Student: The target is a bacterial dihydrofolate reductase: MKSIVVAYDMERTIGRDNDIPWAGKIPADMRHFKELTEGTSVIMGRNTWDSIPEAYRPLPRRQNIVVSLTQQAFKGALAAQSLEEAFSLAEHEIMVIGGAQIYAQALPLVDRVYATEINTHTEGGDTFFPELPSAEWYVDEAEMHLPEGKNLLPYNFFTYLRHDPLES

The starting binder is an 87-residue miniprotein: MSKEERKAIIIIYLSFAIAMRLLKIARKRGGDSPIERELYGLANQLRNFRRSLYRSGFHDASSLESFAERFARFLAKFFKKLKKKKR

In silico complex, binder last:
């Protein structure tokens, strides 16, 4: 099974000025991401790899695979020239973790989206996750959370599945 | 977070929690049932309503009240159907 793991706001914003608008405001989402991806093969684009502080990459206890047309070596990660090659290199369950171009390429090819939907608006958002049409994707699980402790915004963990099992 | 936003989130949260719990029960009872299909439809309506409400900036309290009434009516009909099936 192939999955996407993503966090976005109510307008599907995933970035603004090469940054994550809610960075540091939802520690529970960082824990959720870790729980979903530990023990898996994580696939990301070069920009997402570069955005991880060097001290924290490769993401520990996960097979890291970086998609780049030009760079052939990443310390502690496998390089792939395409998303399809990255899928073939994966030794564990596949988790596509960004960025925007990789999400757009992966969405037609995955079976599941783990989406954290954050109840906020991002003024000046410039990078977005594609729409998940309700005719194609249905809600399999939903966990709704109010702000609590160090989590400063409402956040919601959705699991979306592609409709194929119900339309046979 | 405003008081109006908090109320809306709580109503949507409770609605989703109920819907997801009922969906889990329906799956264990054989899956792909008419009841399961209704619950997927409900979850999709909740998803769309949540998005619409946040985009509007909570300008229309009557929209939230109308949703709450429709959801209550859905649950009443749904539990009536479940009561008949248990017999």
């Amino acid at each position: 099974m192939k999955s996407i793991v993503v966090a976005y706001d109510m307008e599907r914003t995933i970035g603004r000025d090469n940054d994550i608008p809610w960075a540091g405001k939802i520690p529970a989402d960082m824990r959720h991401f870790k729980e979903l991806t530990e023990g898996t093969s994580v696939i990301m684009g070069r920009n997402t790899w570069d955005s991880i502080p060097e001290a924290y990459r490769p993401l520990p206890r996960r097979q890291n695979i970086v998609v780049s047309l030009t760079q052939q070596a990443f310390k502690g990660a496998l390089a792939a020239q395409s998303l399809e090659e990255a899928f073939s290199l994966a030794e564990h369950e596949i988790m596509v973790i960004g960025g925007a171009q990789i999400y757009a390429q992966a969405l037609p090819l995955v079976d599941r989206v783990y989406a954290t939907e954050i109840n906020t608006h991002t003024e000046g958002g410039d990078t977005f996750f594609p729409e998940l049409p309700s005719a194609e994707w249905y809600v399999d699980e939903a966990e709704m959370h109010l702000p609590e402790g160090k989590n400063l915004l409402p956040y919601n963990f959705f699991t979306y599945l592609r409709h194929d099992p119900l339309e046979s | 977070m405003s008081k109006e936003e908090r109320k809306a989130i709580i109503i949507i949260y409770l609605s989703f929690a109920i819907a997801m719990r009922l969906l889990k029960i329906a799956r264990k009872r054989g899956g792909d049932s008419p009841i399961e299909r209704e619950l997927y439809g409900l979850a999709n309506q909740l998803r769309n309503f949540r998005r619409s409400l946040y985009r509007s900036g909570f300008h229309d309290a009557s929209s939230l009240e109308s949703f709450a009434e429709r959801f209550a009516r859905f649950l009443a009909k749904f539990f009536k159907k479940l009561k008949k099936k248990k017999r």

Where do they meet?

Tutor: Two binder helices lie across target strands carrying Glu117, Val139 to Met144, Phe158 and Tyr160, and reach loops bearing Met10, Asn119 and Leu166. Every structure and outcome here is predicted, not measured. Each mutant is built on the reference, the best design so far.

Student: First comes L23Q+R47K+Y54L+R55Y. Binder Leu23 grazes target Val139 and Asp140, Arg47 hydrogen-bonds to the Leu132 backbone, Tyr54 rests on Met10 and Asn119, and Arg55 sits near the like-charged Arg12. Is it worth synthesizing for tighter binding?

Tutor: No, it is predicted to bind far worse, with no reliable placement. Losing arginine's forked hydrogen-bonding tip and tyrosine's ring may outweigh any relief from repulsion.

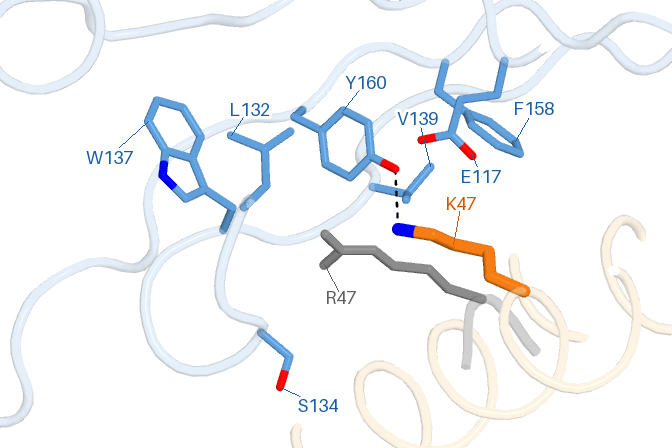
R47K near Leu132 and Tyr160, with the old side chain gray, the new one orange and target residues blue. In every panel, a dashed line is a polar contact in that particular model; the text goes by what most predictions agree on, which may be fewer bonds.

Student: Binder Ser33 has no lasting partner, while Arg50 touches target Met10, salt-bridges Glu117 and hydrogen-bonds to Asn119. What happens with S33R+R50Y?

Tutor: Predicted binding drops sharply, and the docking is uncertain. Losing the salt bridge may be costly in this setting, though neither change is isolated.

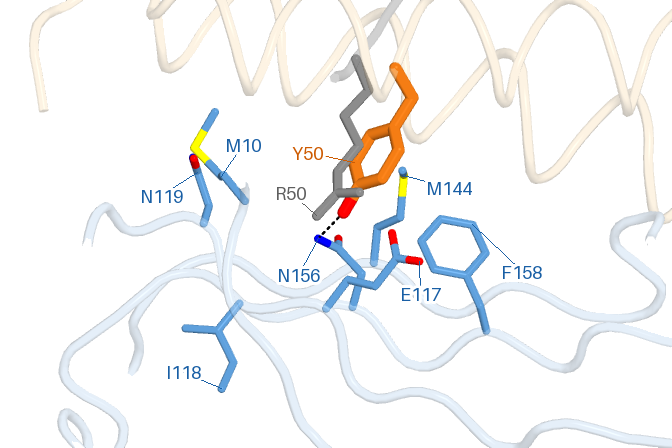
R50Y among target Met10, Glu117 and Asn119.

Student: Binder Ile9 brushes target Asn119 and Leu146, Ser33 is free, Arg51 lies near Arg12, and Tyr54 covers Met10 and Asn119. Does I9V+S33R+R51Y+Y54W raise, lower or preserve binding?

Tutor: The prediction raises it, making this the reference. Val9 settles on target Leu146, and Arg33 bonds to the Leu166 backbone. Tyr51 touches Met10 and hydrogen-bonds to Glu117, while Trp54 extends to Thr120 and His121 and bonds to Glu11. Less repulsion and broader aromatic coverage plausibly help together.

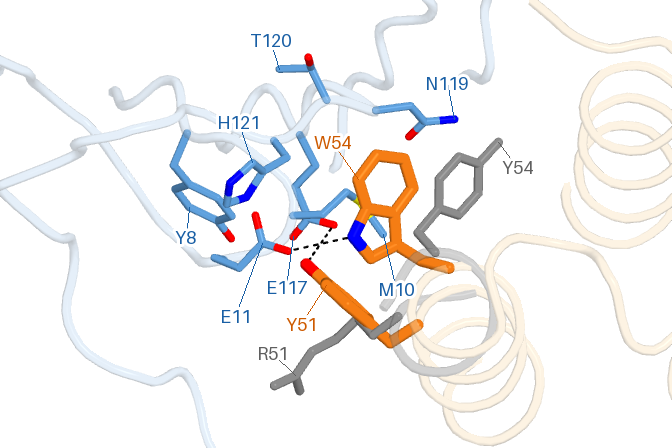
Y54W and R51Y beside target Met10, Glu11, Glu117 and His121.

Student: Binder Tyr13 touches target Met144, Arg33 holds Leu166, Tyr40 meets Pro165, and Trp54 spans Met10 to His121. Is binding gained or reduced with Y13N+R33K+Y40N+W54M?

Tutor: Greatly reduced, by prediction, leaving no trustworthy arrangement. Stripping out several rings may remove too much packing surface, but no single change can be blamed.

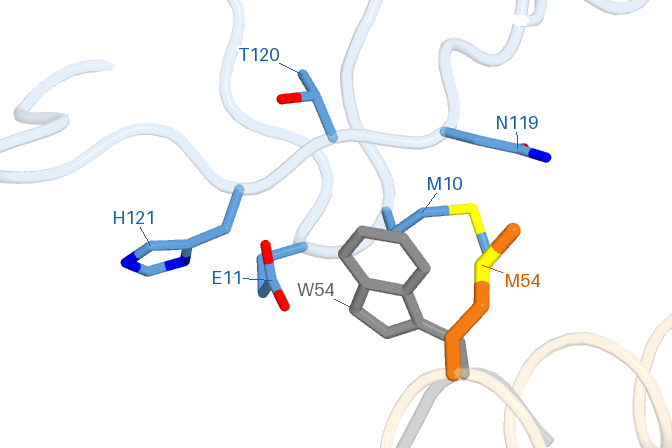
W54M, laid onto the earlier design's pose, near target Met10, Asn119 and His121.

Student: Binder Arg27 salt-bridges target Asp140, Arg33 and Arg37 lean on Leu166, and Ala43 touches Val139. Would R27L+R33Q+R37A+A43L compromise the hold?

Tutor: Yes, severely, in the model, which finds no convincing complex. Leucine cannot pair with aspartate, and extra bulk at 43 could crowd target Val139.

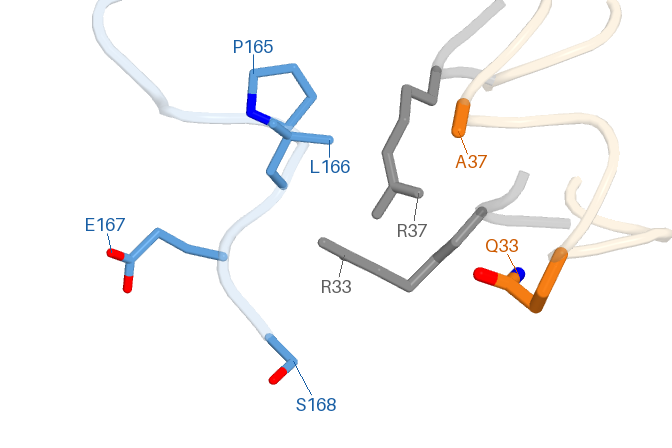
R33Q and R37A, laid onto the earlier design's pose, beside target Pro165 to Ser168.

Student: Binder Phe16 sits on target Ala142, Met144 and Phe158. Arg47 bonds to the Leu132 backbone and touches Val139 and Tyr160. Is F16Y+R47L tighter or looser than the reference?

Tutor: Much looser, as predicted, with its position unresolved. The added hydroxyl may be unwelcome in a greasy patch, and leucine cannot supply arginine's hydrogen bond.

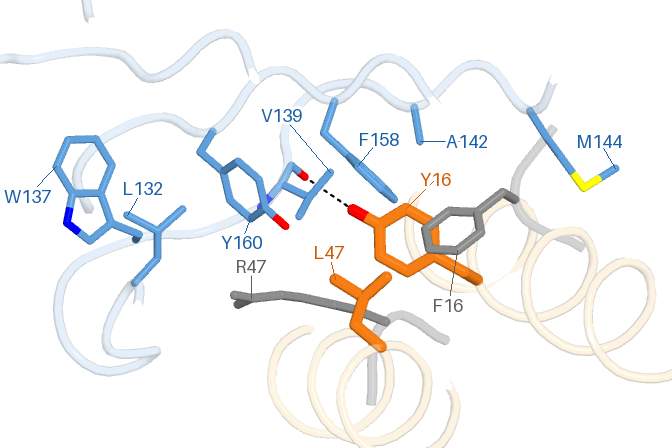
R47L and F16Y with target Leu132, Met144, Phe158 and Tyr160.

Student: Next is F16V+R33V+Y51F. Binder Phe16 covers that patch, Arg33 holds target Leu166, and Tyr51 bonds to Glu117. Is it worth making?

Tutor: No, expect far weaker binding, as no dependable pose emerges. Valine probably underfills the patch, and phenylalanine lacks the hydroxyl that reaches target Glu117.

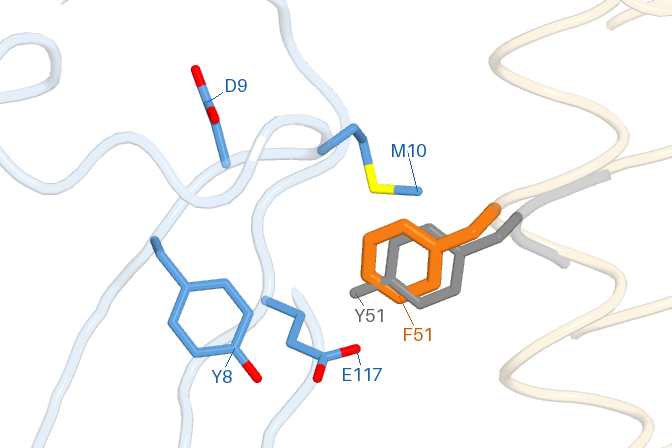
Y51F near target Met10 and Glu117.

Student: Binder Leu23 just reaches target Asp140, and Arg47 still bonds to Leu132. Suppose we introduce L23D+R47E?

Tutor: Computed binding falls steeply, without a clear docking. Both changes bring negative charge toward an acidic surface, so repulsion from target Asp140 and Glu117 is plausible.

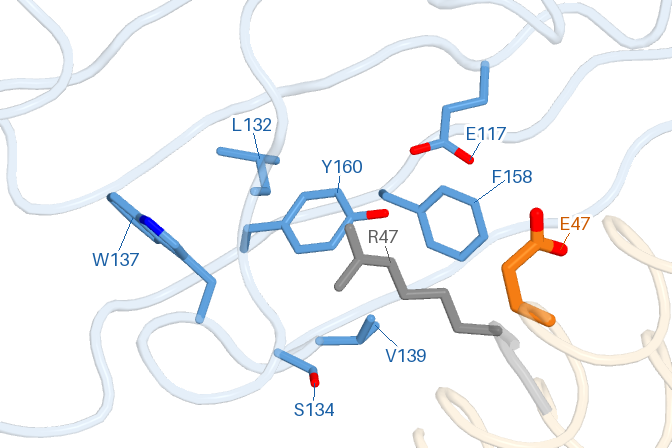
R47E near target Glu117, Leu132 and Tyr160.

Student: Binder Arg33 holds target Leu166, and Arg50 contacts Met10, Glu117, Asn119 and Phe158. Does R33S+R50G raise, lower or preserve binding?

Tutor: It lowers predicted binding greatly, and the placement is unreliable. Glycine offers no side chain for those partners and may also loosen the helix.

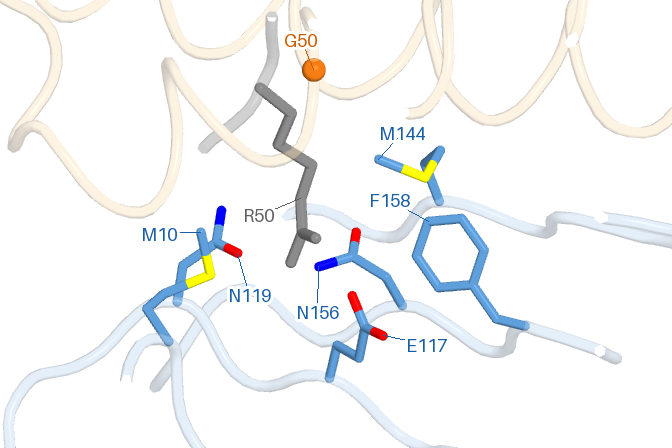
R50G, laid onto the earlier design's pose, near target Glu117, Asn119 and Phe158.

Student: Binder Ile10 packs against target Leu146, and Arg33 against Leu166, with its backbone bond. Is binding gained or reduced with I10V+R33Q?

Tutor: Neither; it looks about unchanged in the prediction, so the reference stays. Val10 only skims target Leu146, and Gln33 keeps the packing without the hydrogen bond. That bond seems dispensable here.

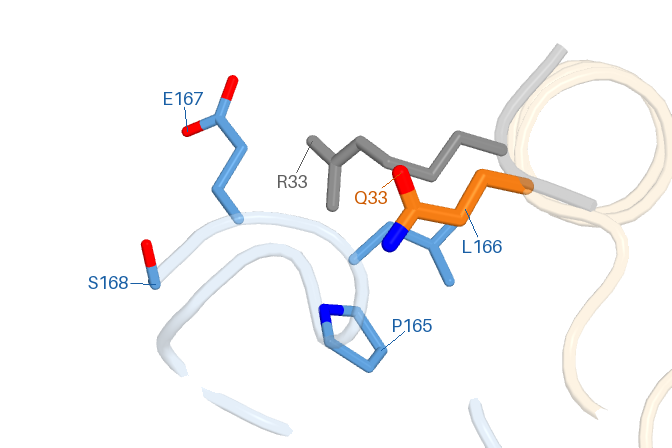
R33Q beside target Leu166 and Glu167.

Student: Binder Tyr13 rests on target Met144, and Arg27 pairs with Asp140. Would Y13N+R27K compromise the hold?

Tutor: Unlikely; the modelled hold tightens, and this becomes the reference. Asn13 and Lys27 keep those same contacts, while binder Val9 leaves target Leu146, so the contacts don't explain the gain. Y13N was also in an earlier losing mutant, which shows why a group's outcome cannot be assigned to each member.

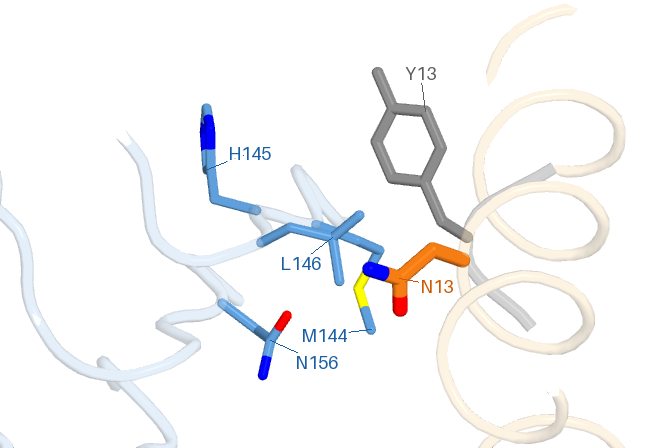
Y13N near target Met144 and Leu146.

Student: Binder Asn13 touches target Met144, Leu23 grazes Val139 and Asp140, Arg33 holds Leu166, and Arg47 contacts Leu132, Val139 and Tyr160. Is N13F+L23Y+R33L+R47V tighter or looser?

Tutor: Predicted to be far looser, with no credible fit. Short, nonpolar valine probably cannot replace arginine's reach and bonding, though the other changes may contribute.

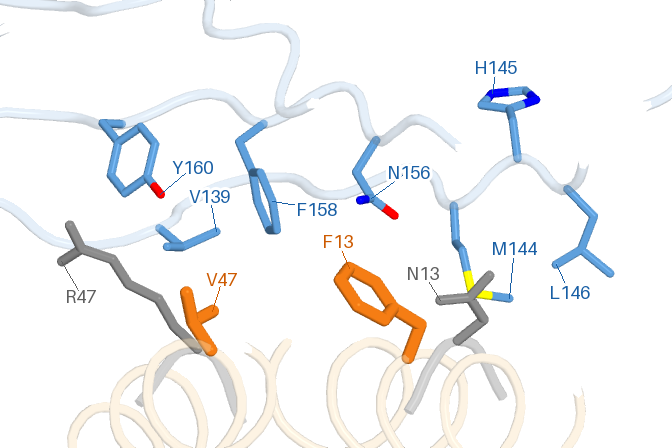
R47V and N13F with target Val139, Met144 and Tyr160.

Student: Binder Met1 brushes target Leu146 and Pro154, Met20 lies on Val139, Glu141 and Ala142, and Arg50 contacts Met10, Glu117, Asn119 and Phe158. Is M1P+M20L+R50Y worth synthesizing?

Tutor: Likely yes: predicted binding improves, giving a new reference. The binder shifts. Pro1 meets target Leu146, Leu20 covers Val139 to Glu141, and Tyr50 hydrogen-bonds to Asn119 and Asn156 while packing against Met144. Binder Arg6 gains a salt bridge to Glu148, and Lys27 loses its own to Asp140. R50Y fared badly with S33R on the starting design, so its value probably depends on its neighbours and the pose.

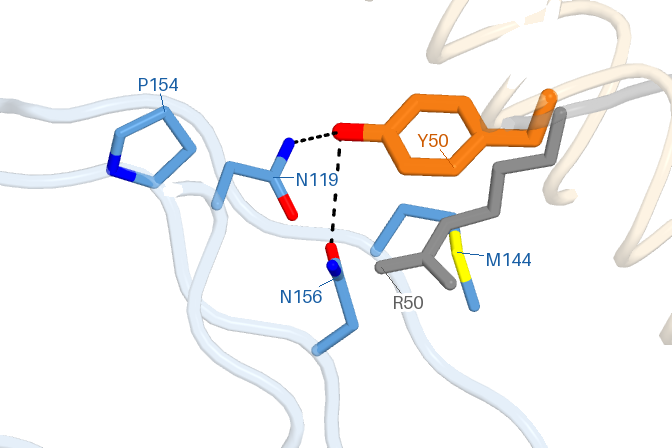
R50Y, with the old binder laid onto the new pose, near target Asn119, Met144 and Asn156.

Student: Binder Leu20 covers target Val139 to Glu141, Tyr40 touches Tyr138 and His163 and bonds to Glu167, and Trp54 rests on Met10 and Asn119. What happens with L20F+Y40N+W54Y?

Tutor: Predicted binding decreases. Phe20 adds target Ala142 and Tyr54 keeps the same partners, but Asn40 retains only Tyr138. Binder Lys24 also loses its bonds to Asp140. Those losses may outweigh the new packing.

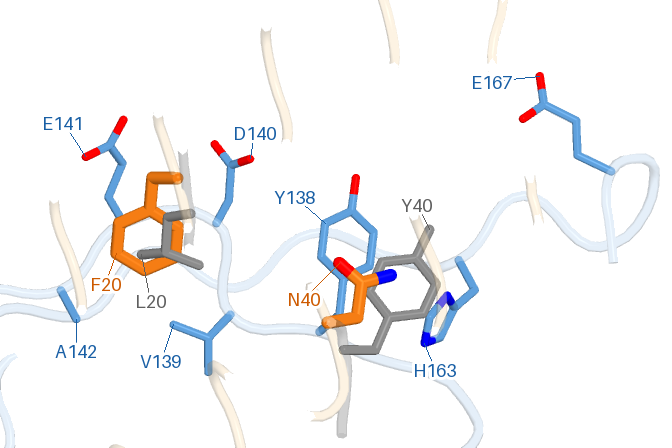
L20F and Y40N along target Tyr138 to Ala142, His163 and Glu167.

Student: Binder Arg33 now salt-bridges target Asp164 and touches Leu166. Arg47, though near Arg12, pairs with Glu117, bonds to Tyr160 and touches Phe158. Does R33L+R47N raise, lower or preserve binding?

Tutor: It lowers it a great deal in the prediction. The binder moves, Leu33 has no stable partner, and Asn47 touches only target Val139. Losing both salt bridges is a likely cause.

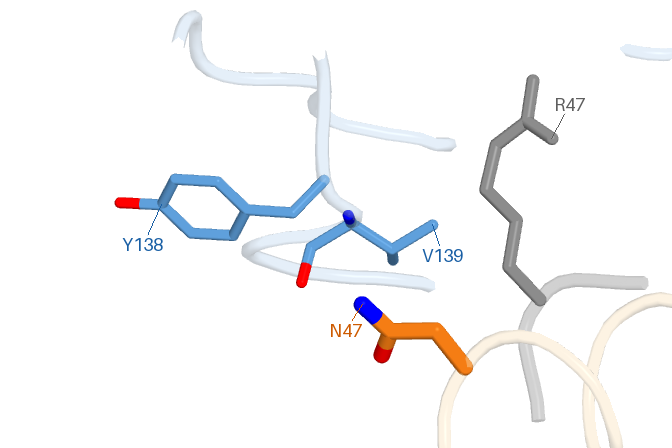
R47N, with the old binder laid onto the new pose, beside target Tyr138 and Val139.

Student: Which design comes out best?

Tutor: The one carrying M1P+I9V+Y13N+M20L+R27K+S33R+R50Y+R51Y+Y54W. It is predicted to bind far better than the start, with a confidently modelled interface.

Its sequence is: PSKEERKAVIIINLSFAIALRLLKIAKKRGGDRPIERELYGLANQLRNFYYSLWRSGFHDASSLESFAERFARFLAKFFKKLKKKKR

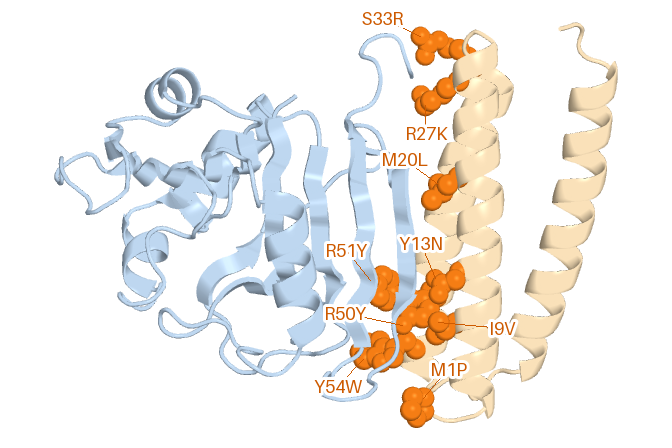
The final complex, with the target pale blue, the binder pale orange and side chains differing from the start as orange spheres.

Student: So what does this target want from a binder?

Tutor: The predictions favor nonpolar side chains along the strands: binder Phe16 on target Ala142, Met144 and Phe158, Val9 on Met144 and Leu146, and Leu20 by Val139. They favor rings that can also hydrogen-bond: Tyr50 at target Asn119 and Asn156, Tyr51 at Glu117, and Tyr40 at Glu167, with Trp54 covering Met10. Positive charges suit the acidic residues, with binder Arg47 at Glu117, Lys24 at Asp140, Arg6 at Glu148 and Arg33 at Asp164.

They disfavor acids facing those residues and smaller side chains at binder positions 40 and 54. Above all, they argue against replacing Phe16 or Arg47: every mutant that does so fares far worse, although always alongside other changes.